# Minibinder edits against a DUF6916 domain protein

The target is a DUF6916 domain-containing protein from Alcanivoracaceae.

Target sequence: MSDLLTLAQAHAACGSTFVTRVRSTAGEVCVPLLLEQVTESPARSGYVQFALLFTAPAAQPLVQATFLLTHDTLGETPVFLVPVGQRGDLIEYEAVFSYPEPTEPAGT

Starting binder: NIFEKLMDLLDFFLELLGRQEERFKKFLIRKMEETGSEEVKIKYIKQFIDFIKELIEMFKEFIREFFKRN

Computed backbone of the complex, before any changes:
Amino acid sequence: MSDLLTLAQAHAACGSTFVTRVRSTAGEVCVPLLLEQVTESPARSGYVQFALLFTAPAAQPLVQATFLLTHDTLGETPVFLVPVGQRGDLIEYEAVFSYPEPTEPAGT
Amino acid sequence: NIFEKLMDLLDFFLELLGRQEERFKKFLIRKMEETGSEEVKIKYIKQFIDFIKELIEMFKEFIREFFKRN
């Protein structure tokens, strides 16, 4: 079962490579996505926000969409990737997350 | 007080999405400037429209979540 990345998982995976598979005219291709940066906003009113910056080869450009990213230790997770820049032969992709802080459901 | 919390969360959420929207828009404009093909430019415009539709869905989810919590 695929779950959204948590902030702790993102920090632990920073510097590592995720993979997604996409169809091309030559068949299915694996696209490597390097998680280069995690940018955290301070929590506000019980919400957590963070952004992930990935880079991937410009030769296989991704259209903004939700992709299933596979990671050796985190398994599979759906990520909405948006191209936000290009650095030479690499396209930079951003994924943003905003959700209520994970707390124990004690209600106390 | 609840109104102040809602407005603060709206600002917080919109700052995040606004920055991403601005970055994506600039990326697409640069890509359109790199081509002379009107067909390719139209494809980029469609991508921006699809992104806006996704933003609207994210905003709707934010509103639903806020009312669940309050």

All structures and binding outcomes here come from computation, and none has been measured.

## Helix 1 and the target's Arg44 loop

The first mutant is L9P/F24Y, both in binder helix 1. Leu9 rests against the target's Ser45 and Tyr47, and Phe24 against its Gln64, Val82 and Pro83. Predicted binding is stronger, making this the current lead. Both new residues keep those partners, and Pro9 adds a backbone hydrogen bond to target Gln49. Proline may subtly reshape the helix, though either edit could supply the gain.

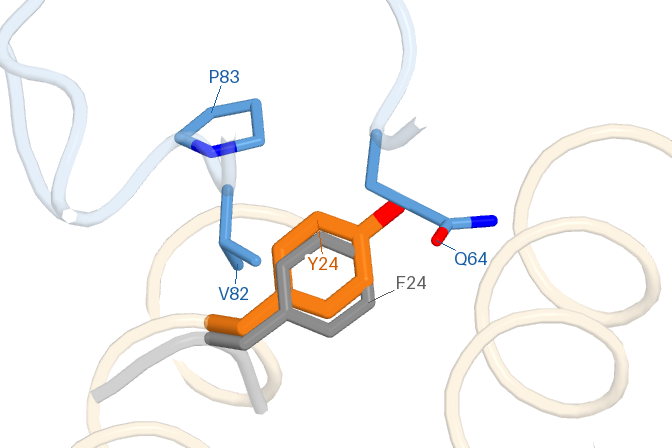
F24Y beside Gln64, Val82 and Pro83, with the old side chain gray, the new one orange and target residues blue. Here and below, any dashes link polar atoms that lie close in one sampled model; some don't hold up in repeat predictions, and the text doesn't count them.

Next is F12Y/F27P. Binder Phe12 touches the target's Ser41, Arg44 and Gln49, while Phe27, further along helix 1, covers Pro83, Gly85 and Ile91. Predicted affinity falls sharply, and the binder can no longer be placed reliably. Proline removes a broad ring and can disrupt a helix, so it is a plausible cause, but Tyr12 may contribute.

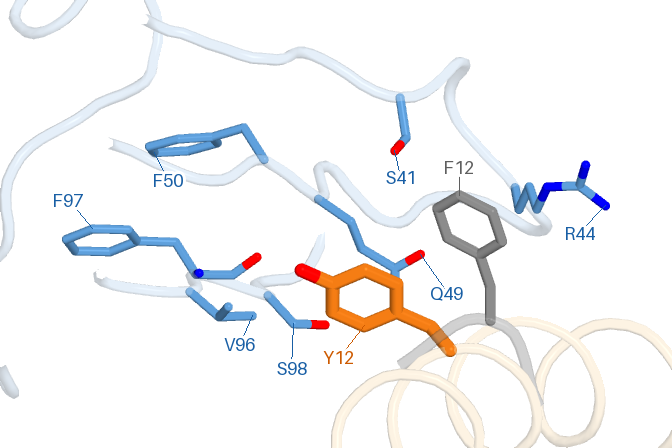
F12Y overlaid on the earlier design's pose, near target Ser41, Arg44 and Gln49.

D8Y/Q47M changes binder Asp8, which hydrogen-bonds to target Ser45, and Gln47 in helix 2, which touches target Val63. This mutant is predicted to bind far worse. Met47 still reaches Val63, but Tyr8 finds no stable partner, and Pro9 loses Ser45 and its bond to Gln49. A bulky ring may fit this polar loop poorly.

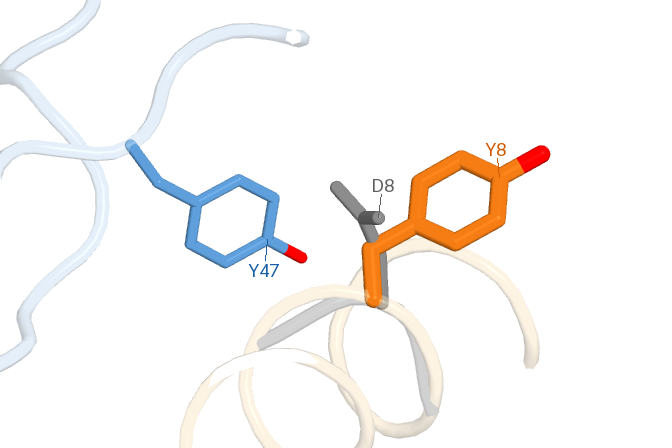
D8Y near target Tyr47, with the old binder overlaid on the new pose.

D8W/F66M replaces the same Ser45-bonding aspartate, along with Phe66 in helix 2, which only grazes target Tyr47. Predicted affinity is lower. Trp8 leans on target Arg44 without the Ser45 bond, and Met66 remains peripheral. Both aromatics tried at position 8 give up an acidic hydrogen-bond acceptor, which may matter beside an arginine-bearing loop.

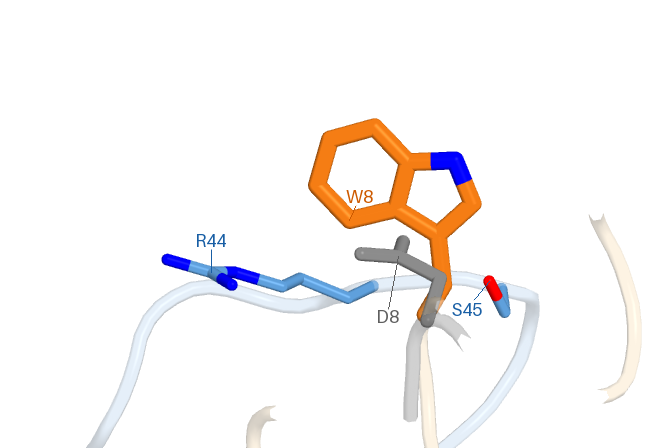
D8W beside target Arg44 and Ser45.

In F27L/F62L, the binder's Phe27 starts out over target Pro83, Gly85 and Ile91, and its Phe62, in helix 2, against Tyr47. Predicted binding is much weaker, with no trustworthy arrangement of the complex. Leucine is hydrophobic and suits helices, so the smaller, nonaromatic shape may be the problem at one or both sites.

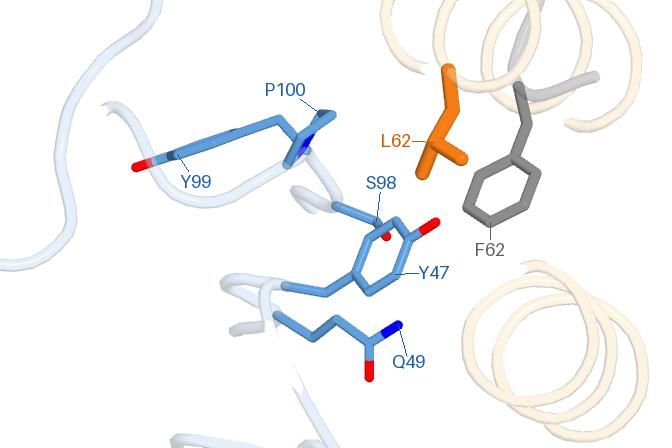
F62L near target Tyr47, Ser98 and Pro100.

D8E/F12D lengthens the acid that bonds to target Ser45 and replaces the ring lying against Ser41, Arg44 and Gln49. Predicted affinity rises, and this becomes the current lead. Glu8 keeps the Ser45 bond, lies against Arg44 and adds a backbone hydrogen bond with it, while Asp12 forms a salt bridge to that arginine. Polar partners appear to suit this loop, though the two edits cannot be credited separately.

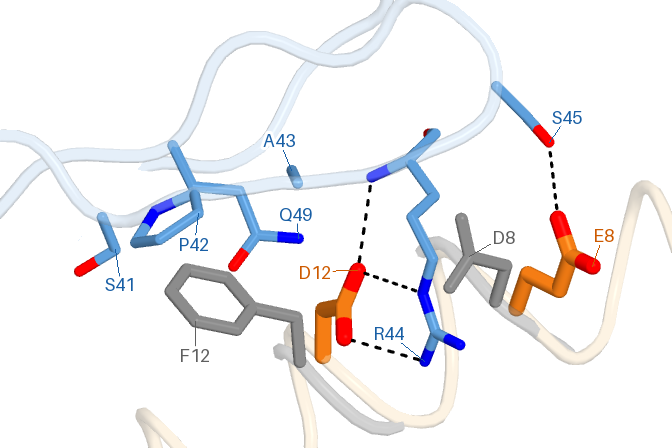
F12D and D8E beside target Ser41, Arg44, Ser45 and Gln49.

## The two helices against the target's strands

E54I/F62V edits helix 2, where Glu54 lies against target Phe80 and Phe62 against target Tyr47. The pair is predicted to be strongly deleterious. Ile54 and Val62 retain those partners, but Glu8 loses its backbone bond with Arg44. Both new residues are beta-branched and less comfortable in helices, and valine offers Tyr47 much less surface, so either effect could contribute.

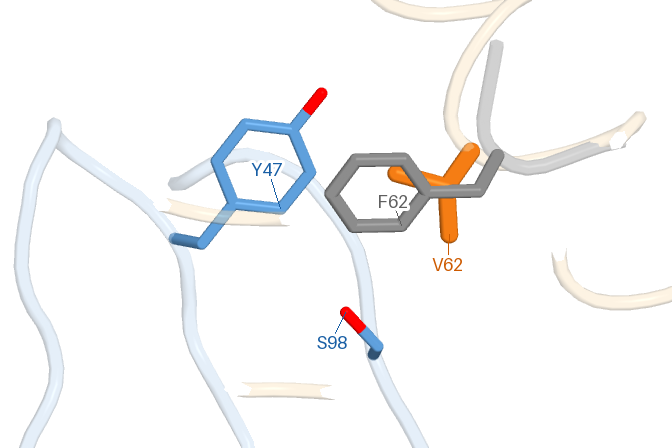
F62V near target Tyr47 and Ser98.

L17N/F62L combines an edit at Leu17, which contacts target Val96 from helix 1, with another at the Phe62 ring beside Tyr47. It is predicted to bind worse. Asn17 hardly reaches Val96, while Leu62 touches Tyr47 and gains a backbone hydrogen bond with it; binder Glu65 also meets target Pro100. Reduced hydrophobic coverage probably outweighs these additions. Since Leu62 still allows a defined complex here, F27L looks more suspect in the earlier F27L/F62L mutant, although the backgrounds differ.

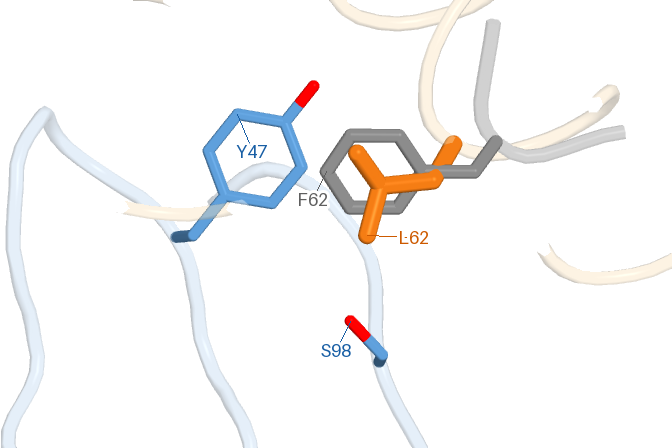
F62L beside target Tyr47 and Ser98.

With F13H/E54L, the residues replaced are Phe13, against target Ser98, and Glu54, against target Phe80. Predicted affinity is lower. His13 keeps its contact and adds a hydrogen bond to Ser98, and Leu54 still touches Phe80, so the contacts do not explain the drop. Histidine may be costlier to bury, or position 54 may prefer a polar tip.

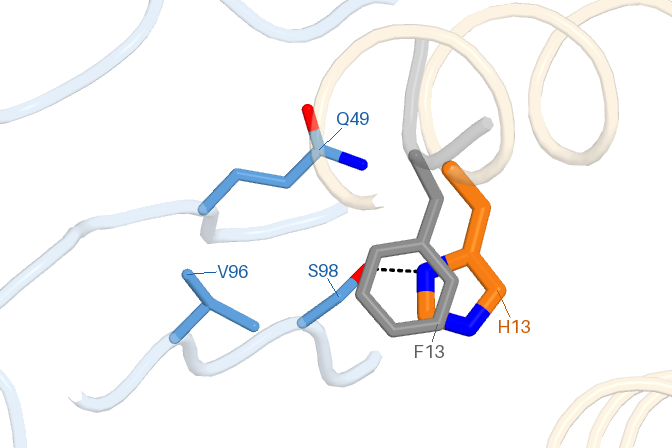
F13H near target Gln49, Val96 and Ser98.

E8D/Y24F restores two starting residues. In the current lead, Glu8 engages the target's Arg44 and Ser45, and Tyr24 sits against Gln64, Val82 and Pro83. The combination is predicted to be neutral, and the current lead stays. Asp8 trades the Ser45 bond for a salt bridge to Arg44, and Phe24 keeps the same neighbors. Unless opposing effects cancel, neither the acid's length nor the ring's hydroxyl matters much.

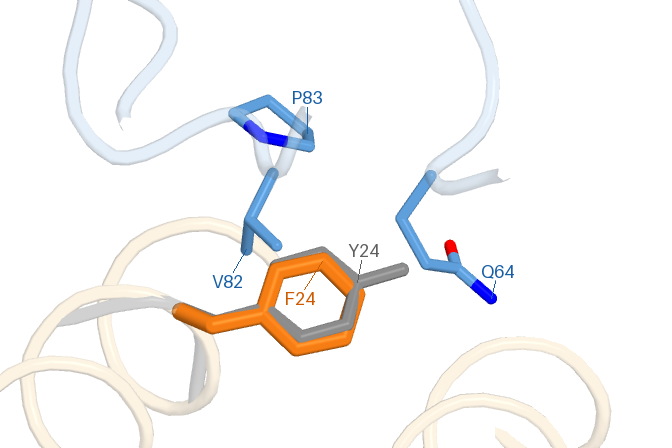
Y24F beside target Gln64, Val82 and Pro83.

F51Y/E54Q alters successive turns of helix 2: Phe51 contacts the target's Gln64, Phe80 and Val82, and Glu54 shares Phe80. This mutant is predicted to bind better and becomes the current lead. Tyr51 and Gln54 keep the same partners, while binder Gln20 loses a hydrogen bond to the backbone of target Glu94. No new contact accounts for the gain. Glutamine may sit more easily against Phe80 than a charged group does, but the tyrosine could equally be responsible.

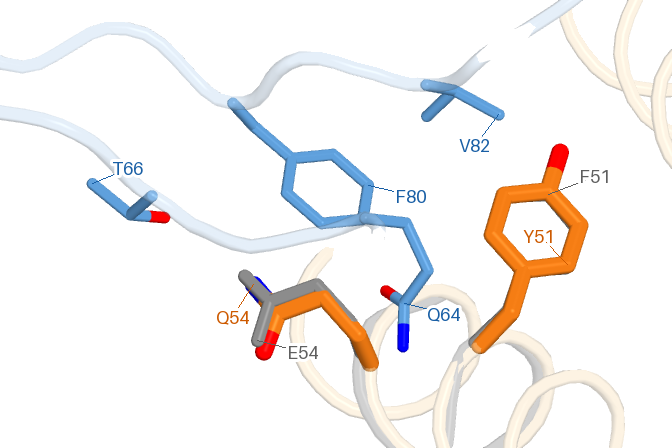
F51Y and E54Q near target Gln64, Thr66, Phe80 and Val82.

## Around the target's Val84, Glu94 and Pro100

F27N/R69Q replaces binder Phe27, now spanning target Pro83, Val84, Gly85 and Ile91, and Arg69, which meets target Pro100 from the end of helix 2. Predicted binding is weaker. Asn27 bonds to the Pro83 backbone and touches Val84 but leaves Gly85 and Ile91, while Gln69 stays on Pro100. Binder Tyr24 gains a bond to Gln64, but Lys31 loses its bond to Gln86, and Glu8 and Phe13 also shed contacts. The new hydrogen bonds apparently cannot replace the ring's coverage.

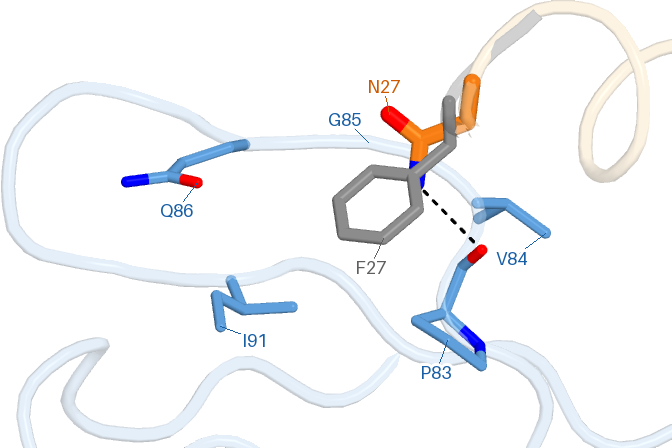
F27N beside target Pro83, Val84, Gly85 and Ile91.

Q20F/F27Y edits Gln20, which touches target Val82 and hydrogen-bonds to Glu94, and Phe27 on the patch from Pro83 to Ile91. Predicted affinity falls steeply. Phe20 lies against Val84, Glu94 and Val96 without that hydrogen bond, and Tyr27 keeps Pro83, Val84 and Gly85 but loses Ile91. The target's acid may be left poorly satisfied, and even an added hydroxyl may spoil the fit at position 27.

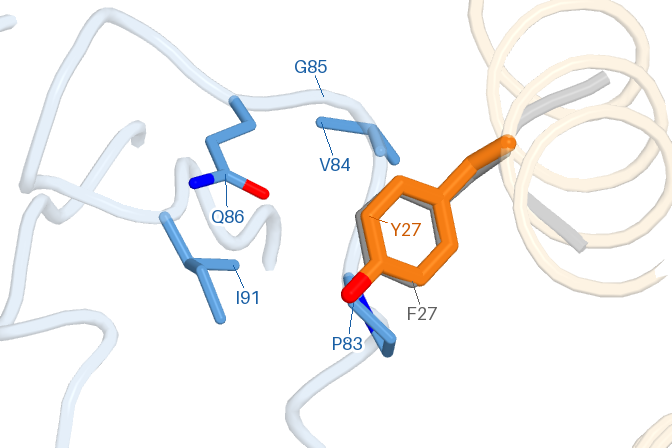
F27Y beside target Pro83, Val84, Gly85 and Ile91.

D12N/R69L removes two binder charges: Asp12, salt-bridged to target Arg44, and Arg69, resting on Pro100. Predicted binding is essentially unchanged, so the current lead is kept. Asn12 bonds to target Gln49 instead, and Leu69 still meets Pro100. Binder Glu8 gives up Arg44 and its bond to Ser45 while staying against that serine, and Leu16 gains Gln49 and Phe50. The salt bridge thus seems replaceable by other contacts.

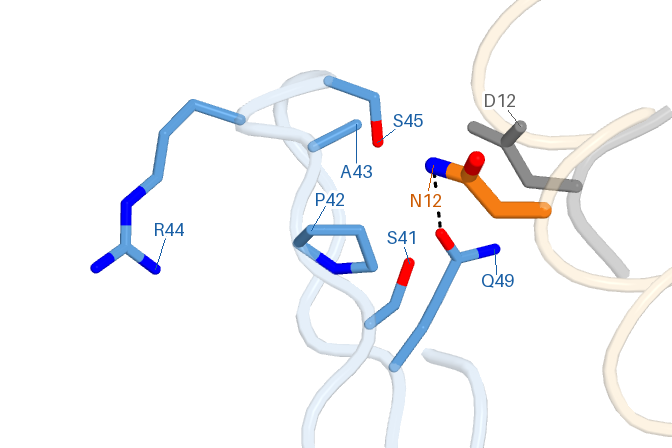
D12N near target Arg44, Ser45 and Gln49.

Q20E/F66L changes the glutamine that contacts target Val82 and bonds to Glu94, plus the phenylalanine at the fringe of Tyr47. The mutant is predicted to bind much worse. Glu20 touches Val82 and Val96 but brings its negative charge close to Glu94, making repulsion a likely cause. Leu66 gains packing and a backbone bond with Tyr47, and Leu16 reaches Gln49, while Glu8 loses Arg44 and Phe13 loses its backbone bond to Gln49.

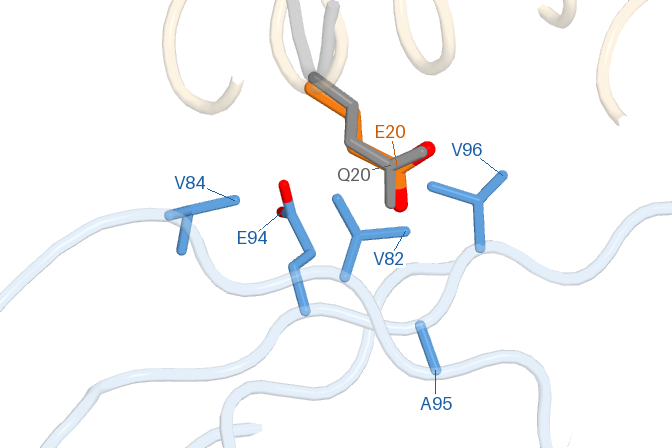
Q20E near target Val82, Glu94 and Val96.

L16Q/R23W replaces binder Leu16, against target Val96, and Arg23, which lies on Val84 and forms a salt bridge with Glu94. Predicted affinity is lower. Gln16 still touches Val96, Trp23 contacts Val84 and Glu94 without a charge pair, and Phe13 loses its backbone bond to Gln49. Either the missing salt bridge or a polar group against valine could explain this.

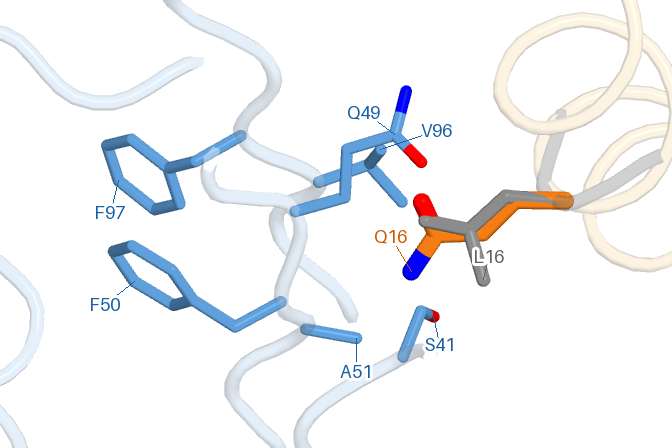
L16Q near target Gln49, Phe50 and Val96.

## The interface as a whole

The best design overall carries D8E/L9P/F12D/F24Y/F51Y/E54Q. It is predicted to bind far better than the starting binder, with a confidently modelled interface.

Final binder: NIFEKLMEPLDDFLELLGRQEERYKKFLIRKMEETGSEEVKIKYIKQFIDYIKQLIEMFKEFIREFFKRN

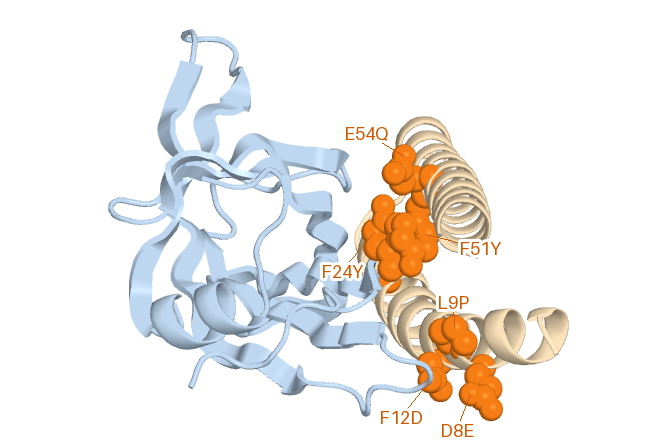
The final complex, with the target pale blue, the binder pale orange and side chains that differ from the start as orange spheres.

Because the edits come in pairs, the preferences at single positions are inferences. The predictions favor hydrophobic coverage of the target's strands: binder Phe27 over Pro83, Val84, Gly85 and Ile91, Phe62 against Tyr47, and Phe13, Leu16 and Leu17 around Val96. Position 24 accepts either phenylalanine or tyrosine, while Tyr51 and the neutral, polar Gln54 are favored together beside target Phe80.

Around the target's charges, the predictions favor polar partners. The Arg44 loop suits an acid at binder position 8, with Pro9 alongside and aspartate or asparagine at 12. Target Glu94 suits a hydrogen-bond donor at 20 and a positive charge at 23.

The choices to avoid, going by the predictions, are aromatics at 8, an acid or phenylalanine at 20, aliphatic residues at 54, and smaller side chains at 62. Binder Phe27 especially is worth keeping, since every mutant that replaces it is predicted to bind worse.